# Fitting a helical minibinder to the copper chaperone PCu(A)C

A binder for this site on PCu(A)C, a copper chaperone from Oceanospirillaceae, faced a chemically mixed surface. Its strands and loops placed histidines and charged side chains among methionines, aromatic rings and a proline. Covering the greasy parts risked burying polar groups without a partner.

Target sequence, possibly a single domain of the protein: MKKLIIAATLSVCALPAWAEVSVSEAYVRAVPANQINSAAFMTLTNKGESDLALISATSSAAKTVELHTHQHDNGVMRMRRIDEIQLPAGEAVTLQPGGLHVMLIGLTQPLNPDQNVDLTLKFSDNSEEVLNVPVKSVVGMMPNKTPHAQHHNTNQ

Starting minibinder, 66 residues: MSIEEFERKLNKFMASQSRADMEETAEYGNVYSRYVMENGTEEEKREVIFTMDLFLQQEMLFLQSQ

Co-folded model of the target and the binder:
Amino acid sequence: MKKLIIAATLSVCALPAWAEVSVSEAYVRAVPANQINSAAFMTLTNKGESDLALISATSSAAKTVELHTHQHDNGVMRMRRIDEIQLPAGEAVTLQPGGLHVMLIGLTQPLNPDQNVDLTLKFSDNSEEVLNVPVKSVVGMMPNKTPHAQHHNTNQ
Amino acid sequence: MSIEEFERKLNKFMASQSRADMEETAEYGNVYSRYVMENGTEEEKREVIFTMDLFLQQEMLFLQSQ
Repeated sequence: MKKLIIAATLSVCALPAWAEVSVSEAYVRAVPANQINSAAFMTLTNKGESDLALISATSSAAKTVELHTHQHDNGVMRMRRIDEIQLPAGEAVTLQPGGLHVMLIGLTQPLNPDQNVDLTLKFSDNSEEVLNVPVKSVVGMMPNKTPHAQHHNTNQ
Repeated sequence: MSIEEFERKLNKFMASQSRADMEETAEYGNVYSRYVMENGTEEEKREVIFTMDLFLQQEMLFLQSQ
């Protein structure tokens, strides 16, 4: 007679599938070869039910990675380092030029368009997001300066 | 070359929003920051890192607005 020896053989298959922060629109700014720093930008969406924070980041492309913000102090703009970026439950937080951003300090490699850079984000619940982030040129993102010669080119 | 001169050029660019002032600030900042990162004290390096950060953010905003 079988007693009930069974069963719970797979309790070890537990997977930490709690990747509750979604990262979108991530990019690193391309910079000239002798530039000491760059920055990463992205949108962080906390899809979970608990508040989180981005508490640190790392990249092989930089000696140090810091979280920075832009602030106004009596009409004077300043950059400052912050310990974390709050990610309220169910909300999206945008890191963008002139605002919150990830600062790459002491670049160890060129940051040219067409390259990707690794970026690991660490959150307050000790989860991590490992990203392969495209390097983008700011000049290529300018509003289109329609060449006045386009009319010339259509002289057919 | 000094942090004060770099800051003065950056402030001029931020006020004028002109490409000429942006380019002048970039040229000065790149040369000065390289010098400081090779020769400066830790305090001088921190100063130039934050001033360059401010410039890079303002440069991006300016270029995106053109």

All structures here were predicted, and every verdict on binding came from scoring those modelled interfaces, with nothing measured.

The starting design, the first running best, made most of its contacts through its third helix. Each mutant was built on the running best and compared with it.

## L61H and L63M

The mutant carrying L61H and L63M scored far below the starting design. Binder Leu61 had rested on target Pro97, and Leu63 on target Val138 and Met142. The histidine found no steady partner, the methionine only grazed the target, and the pose shifted. Lost hydrophobic packing was a plausible cause, though either substitution could have been responsible.

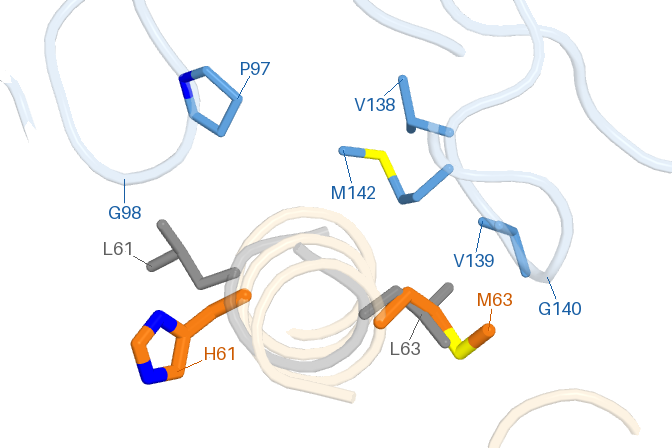
L61H and L63M near target Pro97, Val138 and Met142, with old side chains in gray, new ones in orange and target residues in blue. Throughout, dashed lines are the polar contacts of just the one model drawn; the discussion ignores those that don't recur across predictions.

## M60F

M60F was predicted to be severely damaging. Binder Met60 had nestled among target Tyr27, Arg29, Phe41, Pro97 and Val138. Phenylalanine kept all but Arg29, yet the pose moved and binder Gln57 lost its hydrogen bond to target His101. A rigid ring may have been unable to follow the contours that a flexible methionine could.

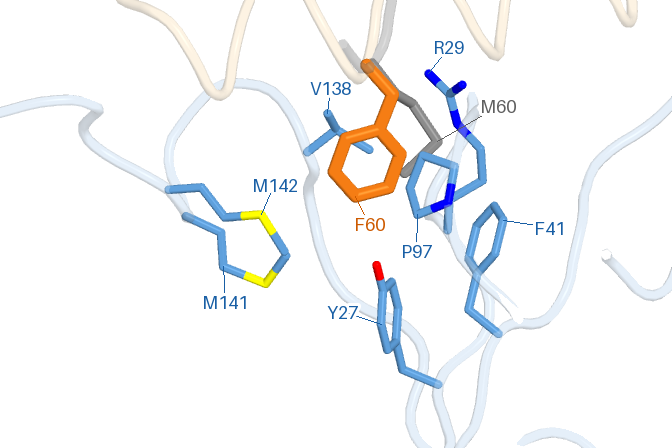
M60F among target Tyr27, Arg29, Phe41, Pro97 and Val138.

## E59H and L61I

With E59H and L61I, the design was much less likely to bind, by the model. Binder Glu59 had formed a salt bridge with target Arg29, which histidine could not replicate, and Leu61 had covered target Pro97. The mutant could not be placed reliably, so its contacts remained unknown.

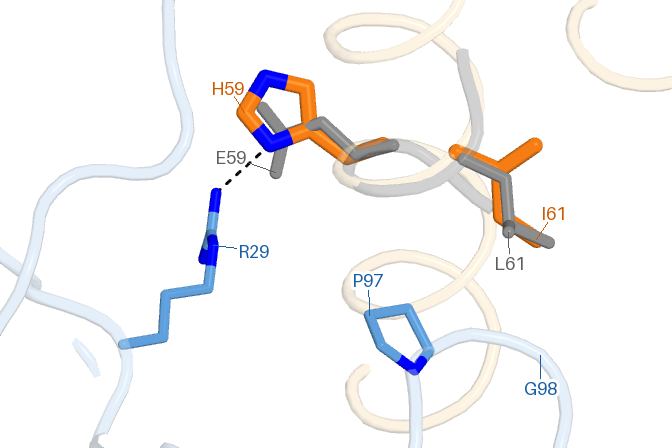
E59H and L61I with target Arg29, Pro97 and Gly98.

## E7R and Q57M

Combining E7R with Q57M gave a design expected to be a far weaker binder. Binder position 7 had no lasting target contact in either form. Binder Gln57, however, had donated a hydrogen bond to the backbone of target Gly98 and formed another with His101. Methionine packed in the same area but made neither bond, which made it the likelier culprit.

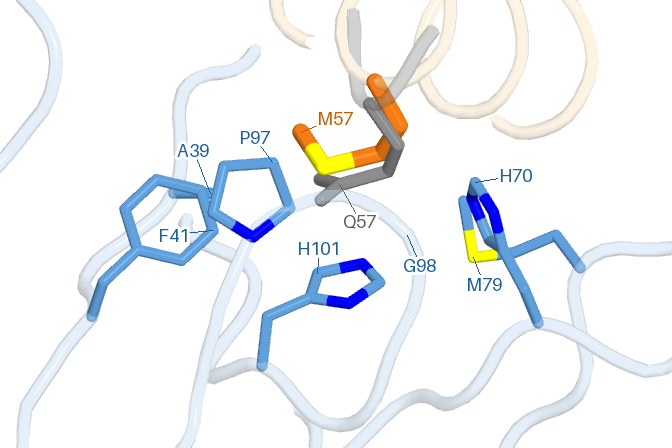
Q57M beside target Phe41, Met79, Gly98 and His101.

## S33V

S33V was predicted to be tolerated, scoring about level with the running best. On the binder's second helix, Ser33 had only brushed target Ile36, whereas valine packed against it. The extra hydrophobic contact brought no clear benefit and was not kept.

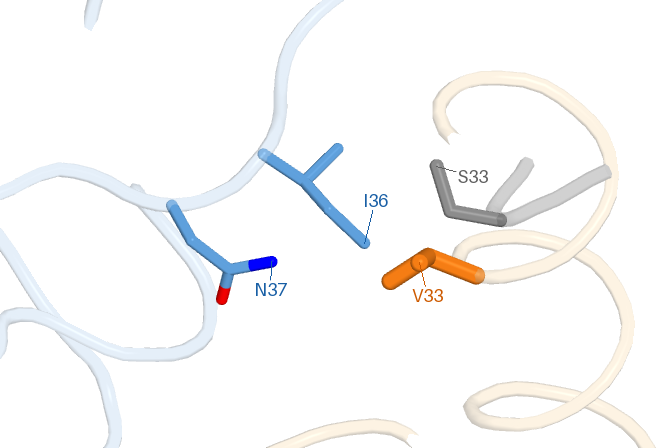
S33V next to target Ile36 and Asn37.

## M60Q and L63A

The pair M60Q and L63A scored well below the running best. Binder Gln60 hydrogen-bonded to target Tyr27 but gave up methionine's packing on Arg29 and Phe41, while binder Ala63 touched target Val139 and Gly140 instead of Val138 and Met142. The bond from binder Gln57 to target His101 also disappeared. The new polar contact apparently could not offset these losses.

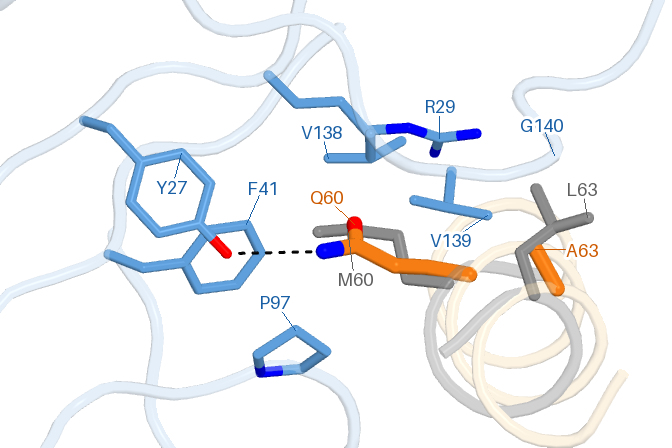
M60Q and L63A with target Tyr27, Phe41, Val138, Val139 and Gly140.

## D53S

D53S alone made binding much less likely, by the model. Binder Asp53 had hydrogen-bonded to target His68 and His101. Serine still touched target Met79 and Met103 but reached neither histidine, and small gains elsewhere did not compensate. The carboxylate's reach and its ability to accept hydrogen bonds probably suited this pair of rings.

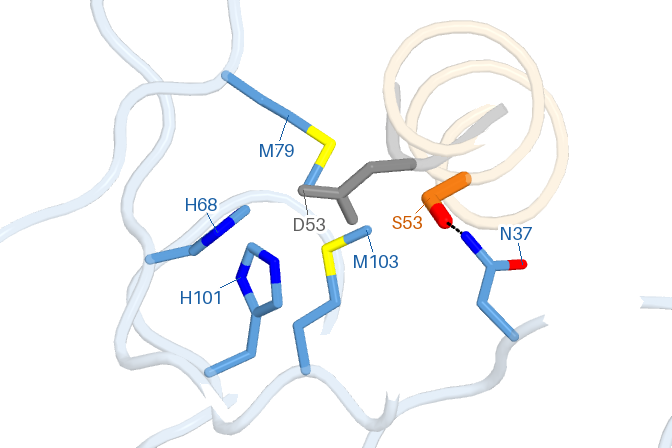
D53S facing target His68, His101, Met79 and Met103.

## F50L

F50L was predicted to be advantageous and became the running best. Binder Phe50 had lain across target His68, Met79, Arg80 and Arg81, whereas leucine packed only on Arg80. A hydrogen bond from the backbone of binder Leu56 to target Arg29 was lost too. The contacts did not explain the gain, although a smaller side chain may have let the helix settle more comfortably.

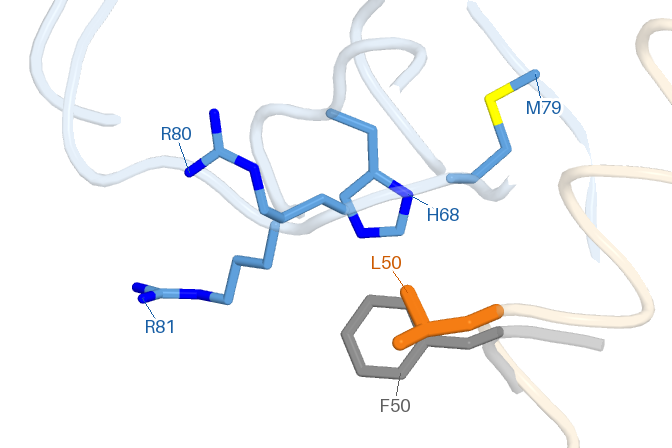
F50L against target His68, Met79, Arg80 and Arg81.

## E59N

On the new Leu50 background, E59N was expected to give a much weaker binder. The neutral amide removed the charge that had paired binder Glu59 with target Arg29, and no dependable pose emerged. With only one substitution made, this pointed to the salt bridge as an anchor.

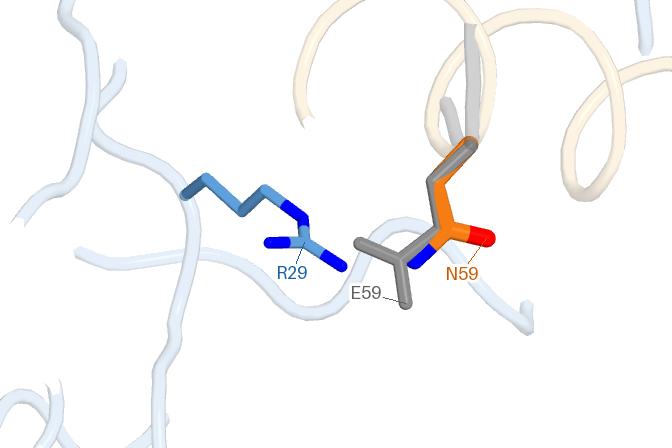
E59N with target Arg29.

## R34T and M37V

R34T together with M37V scored far below the running best. Binder Arg34 had hydrogen-bonded to the backbone of target Asn34, and binder Met37 had leaned on target Ile36. Both shorter replacements scarcely reached those partners, suggesting that the second helix needed length to hold this loop.

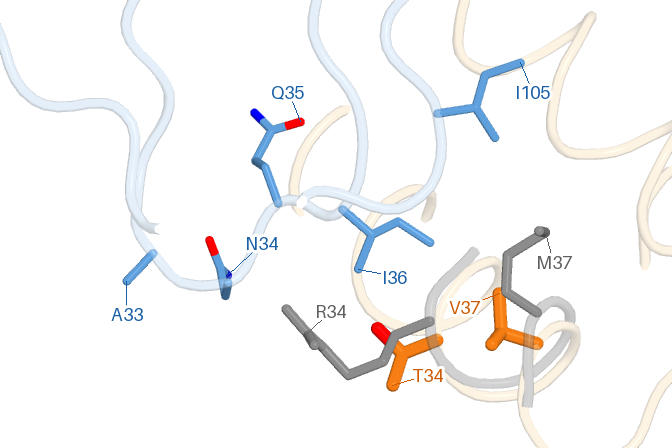
R34T and M37V along the target loop containing Asn34 and Ile36.

## S33T and Q57M

S33T paired with Q57M was predicted to be highly damaging. Binder Thr33, like serine, only skimmed the target. Binder Met57 added packing on target Phe41 and Pro97 but again forfeited the hydrogen bonds to Gly98 and His101. Although Q57M was never tried alone, its two appearances suggested that packing could not replace the amide.

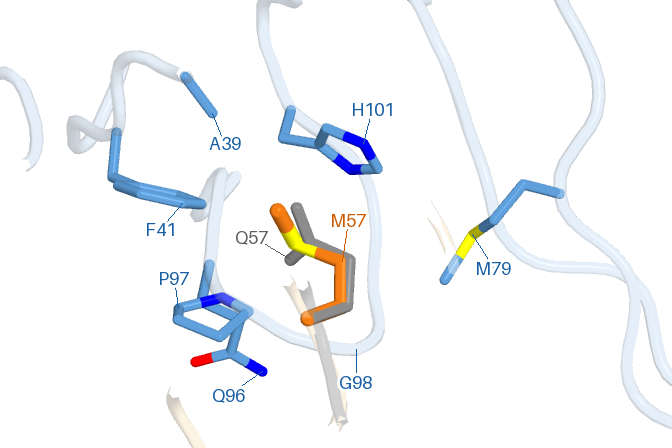
Q57M among target Phe41, Pro97, Gly98 and His101.

## E59Y

The E59Y mutant was far less likely to bind, by the model. Binder Tyr59 packed against target Arg29 where glutamate had formed a salt bridge. Aromatic rings often pair well with arginine, but here that seemed a poor exchange for an opposite charge.

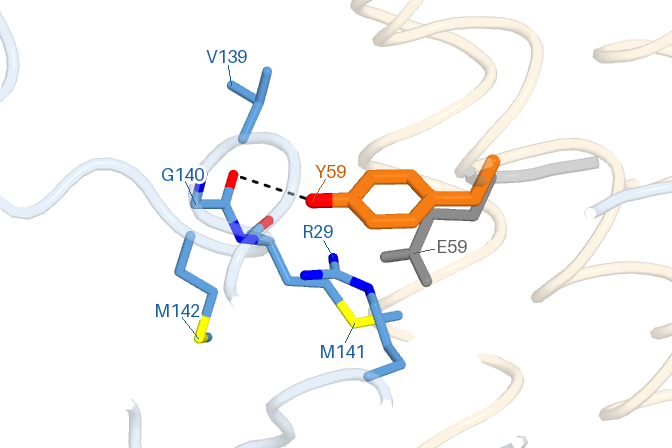
E59Y near target Arg29 and the loop from Val139 to Met142.

## L63K

L63K dropped the score far below that of the running best, in which binder Leu63 had packed on target Met141. Lysine touched target Val138 instead and brought a positive charge close to Arg29. Repulsion between the two probably contributed to the penalty.

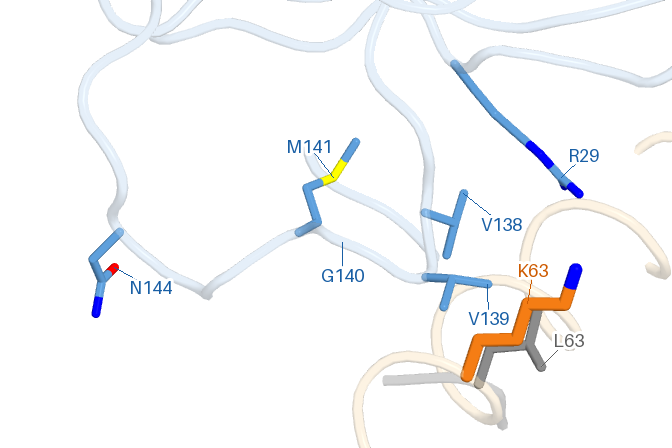
L63K with target Arg29, Val138 and Met141.

## I49M and L56T

The mutant with I49M and L56T was expected to be a far weaker binder. Binder Ile49 had packed on target Ile105, while Leu56 had lightly touched target Arg29, Gln35, Asn37 and Ser38. The prediction settled on no trustworthy arrangement, leaving the cause unresolved.

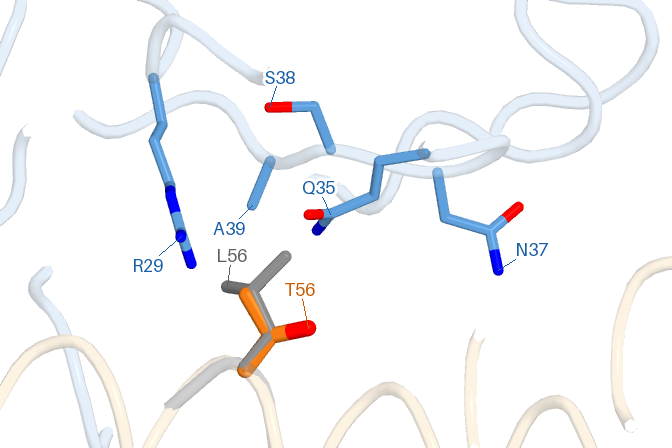
L56T, laid onto the earlier design's pose, near target Arg29, Gln35, Asn37 and Ser38.

## L50W and Q58L

L50W with Q58L was predicted to be strongly damaging. Binder Trp50 traded leucine's packing on target Arg80 for glancing contacts with His68, Met79, Arg80 and Arg81. Binder position 58 stayed at the fringe of target Met77. Poor accommodation of a bulky ring would fit the earlier preference for leucine over phenylalanine, but Q58L could have contributed.

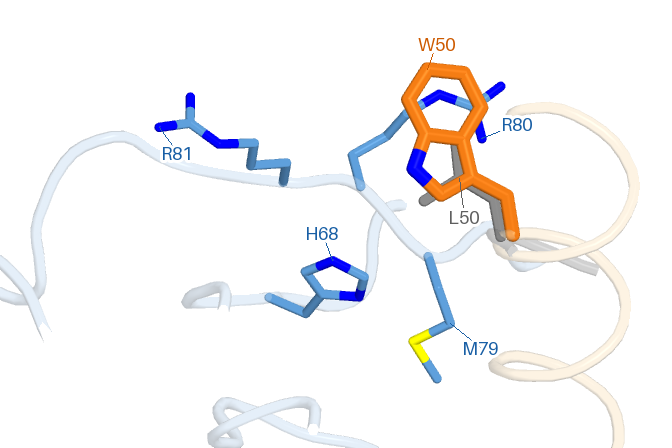
L50W beside target His68, Met79, Arg80 and Arg81.

## E59D

E59D was predicted to be tolerated, with essentially no change. Binder Asp59 preserved the salt bridge to target Arg29, and the backbone of binder Leu56 regained its hydrogen bond to that arginine. Charge appeared to matter more than length here. The running best retained glutamate.

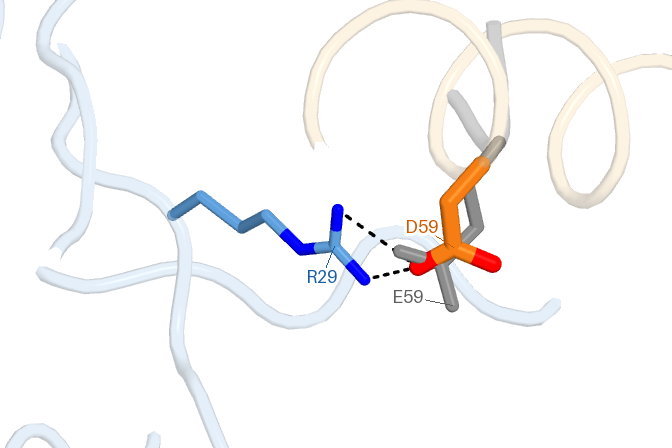
E59D opposite target Arg29.

## E59Q and L61K

E59Q and L61K together left the design much less likely to bind, by the model. Binder Gln59 reduced the salt bridge with target Arg29 to a hydrogen bond, and Lys61 loosened leucine's hold on target Pro97. Their effects could not be separated, but the result matched the other mutants lacking an acid at 59.

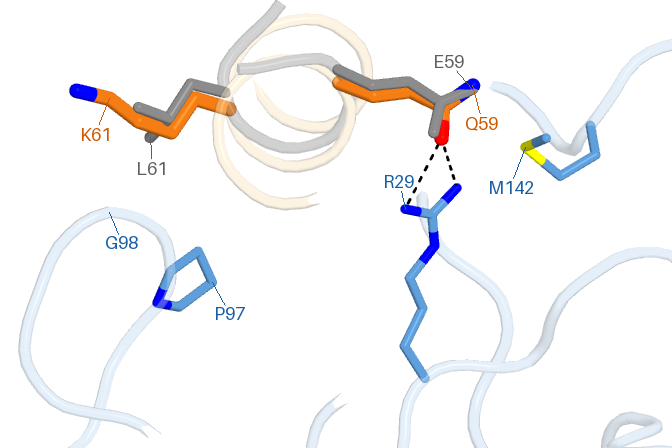
E59Q and L61K with target Arg29, Pro97 and Gly98.

## V31A and Q64M

The mutant combining V31A and Q64M scored above the running best and replaced it. Binder position 31 had no steady target contact before or after. Binder Gln64 had made only faint contacts, whereas methionine packed on target Pro97, Val138, Met141 and Pro143. Covering that hydrophobic patch was the likelier explanation, though an indirect effect of V31A could not be excluded.

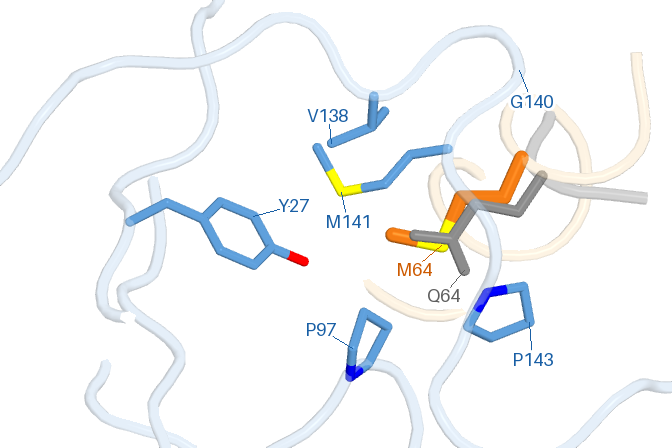
Q64M among target Pro97, Val138, Met141 and Pro143, with the old binder laid onto the new pose.

## L54A and L61Y

L54A with L61Y scored about the same as the running best and was not adopted. Binder Ala54 largely withdrew from target Met77 and Met79, which leucine had covered. Binder Tyr61 kept the packing on target Pro97, added Gly98 and hydrogen-bonded to the proline's backbone. A loss and a gain may have cancelled, or neither mattered much.

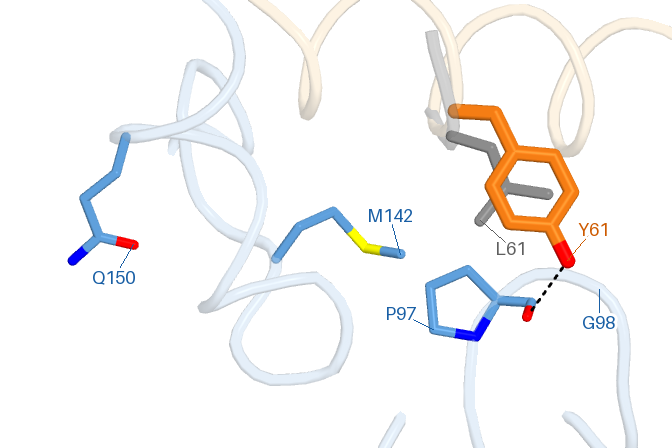
L61Y near target Pro97 and Gly98.

## What the target asked of a binder

The overall best design carried V31A, F50L and Q64M. It scored far above the start, with a confidently predicted interface.

Final sequence: MSIEEFERKLNKFMASQSRADMEETAEYGNAYSRYVMENGTEEEKREVILTMDLFLQQEMLFLMSQ

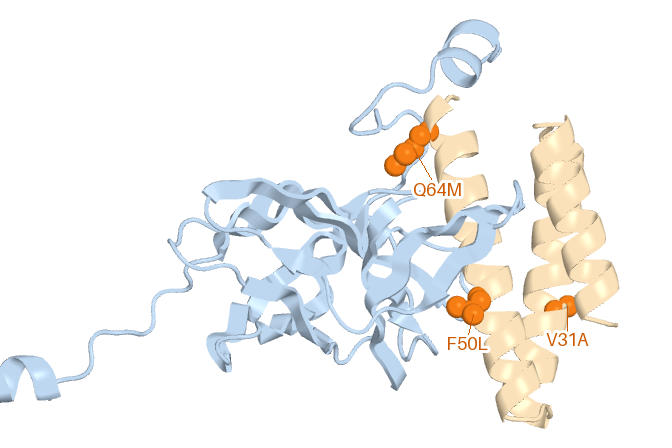
The final complex, with the target in pale blue, the binder in pale orange and side chains that differ from the start as orange spheres.

The predictions favored precise polar partners along the binder's third helix: aspartate at 53 for target His68 and His101, probably glutamine at 57 for Gly98 and His101, and either acid at 59 for Arg29. Binder Arg46 also paired with target Glu66, though it was never varied.

Around these, the model preferred well-fitted hydrophobic side chains: leucine at binder position 50, methionine at 60 and apparently at 64, and leucine at 63. Position 61 seemed to need something that covered target Pro97. On the second helix, the long Arg34 and Met37 were favored over a shorter pair.

The predictions argued against large rings at binder positions 50 and 60, a positive charge near target Arg29, and giving up the central hydrogen bonds or the salt bridge at 59, even in return for more packing.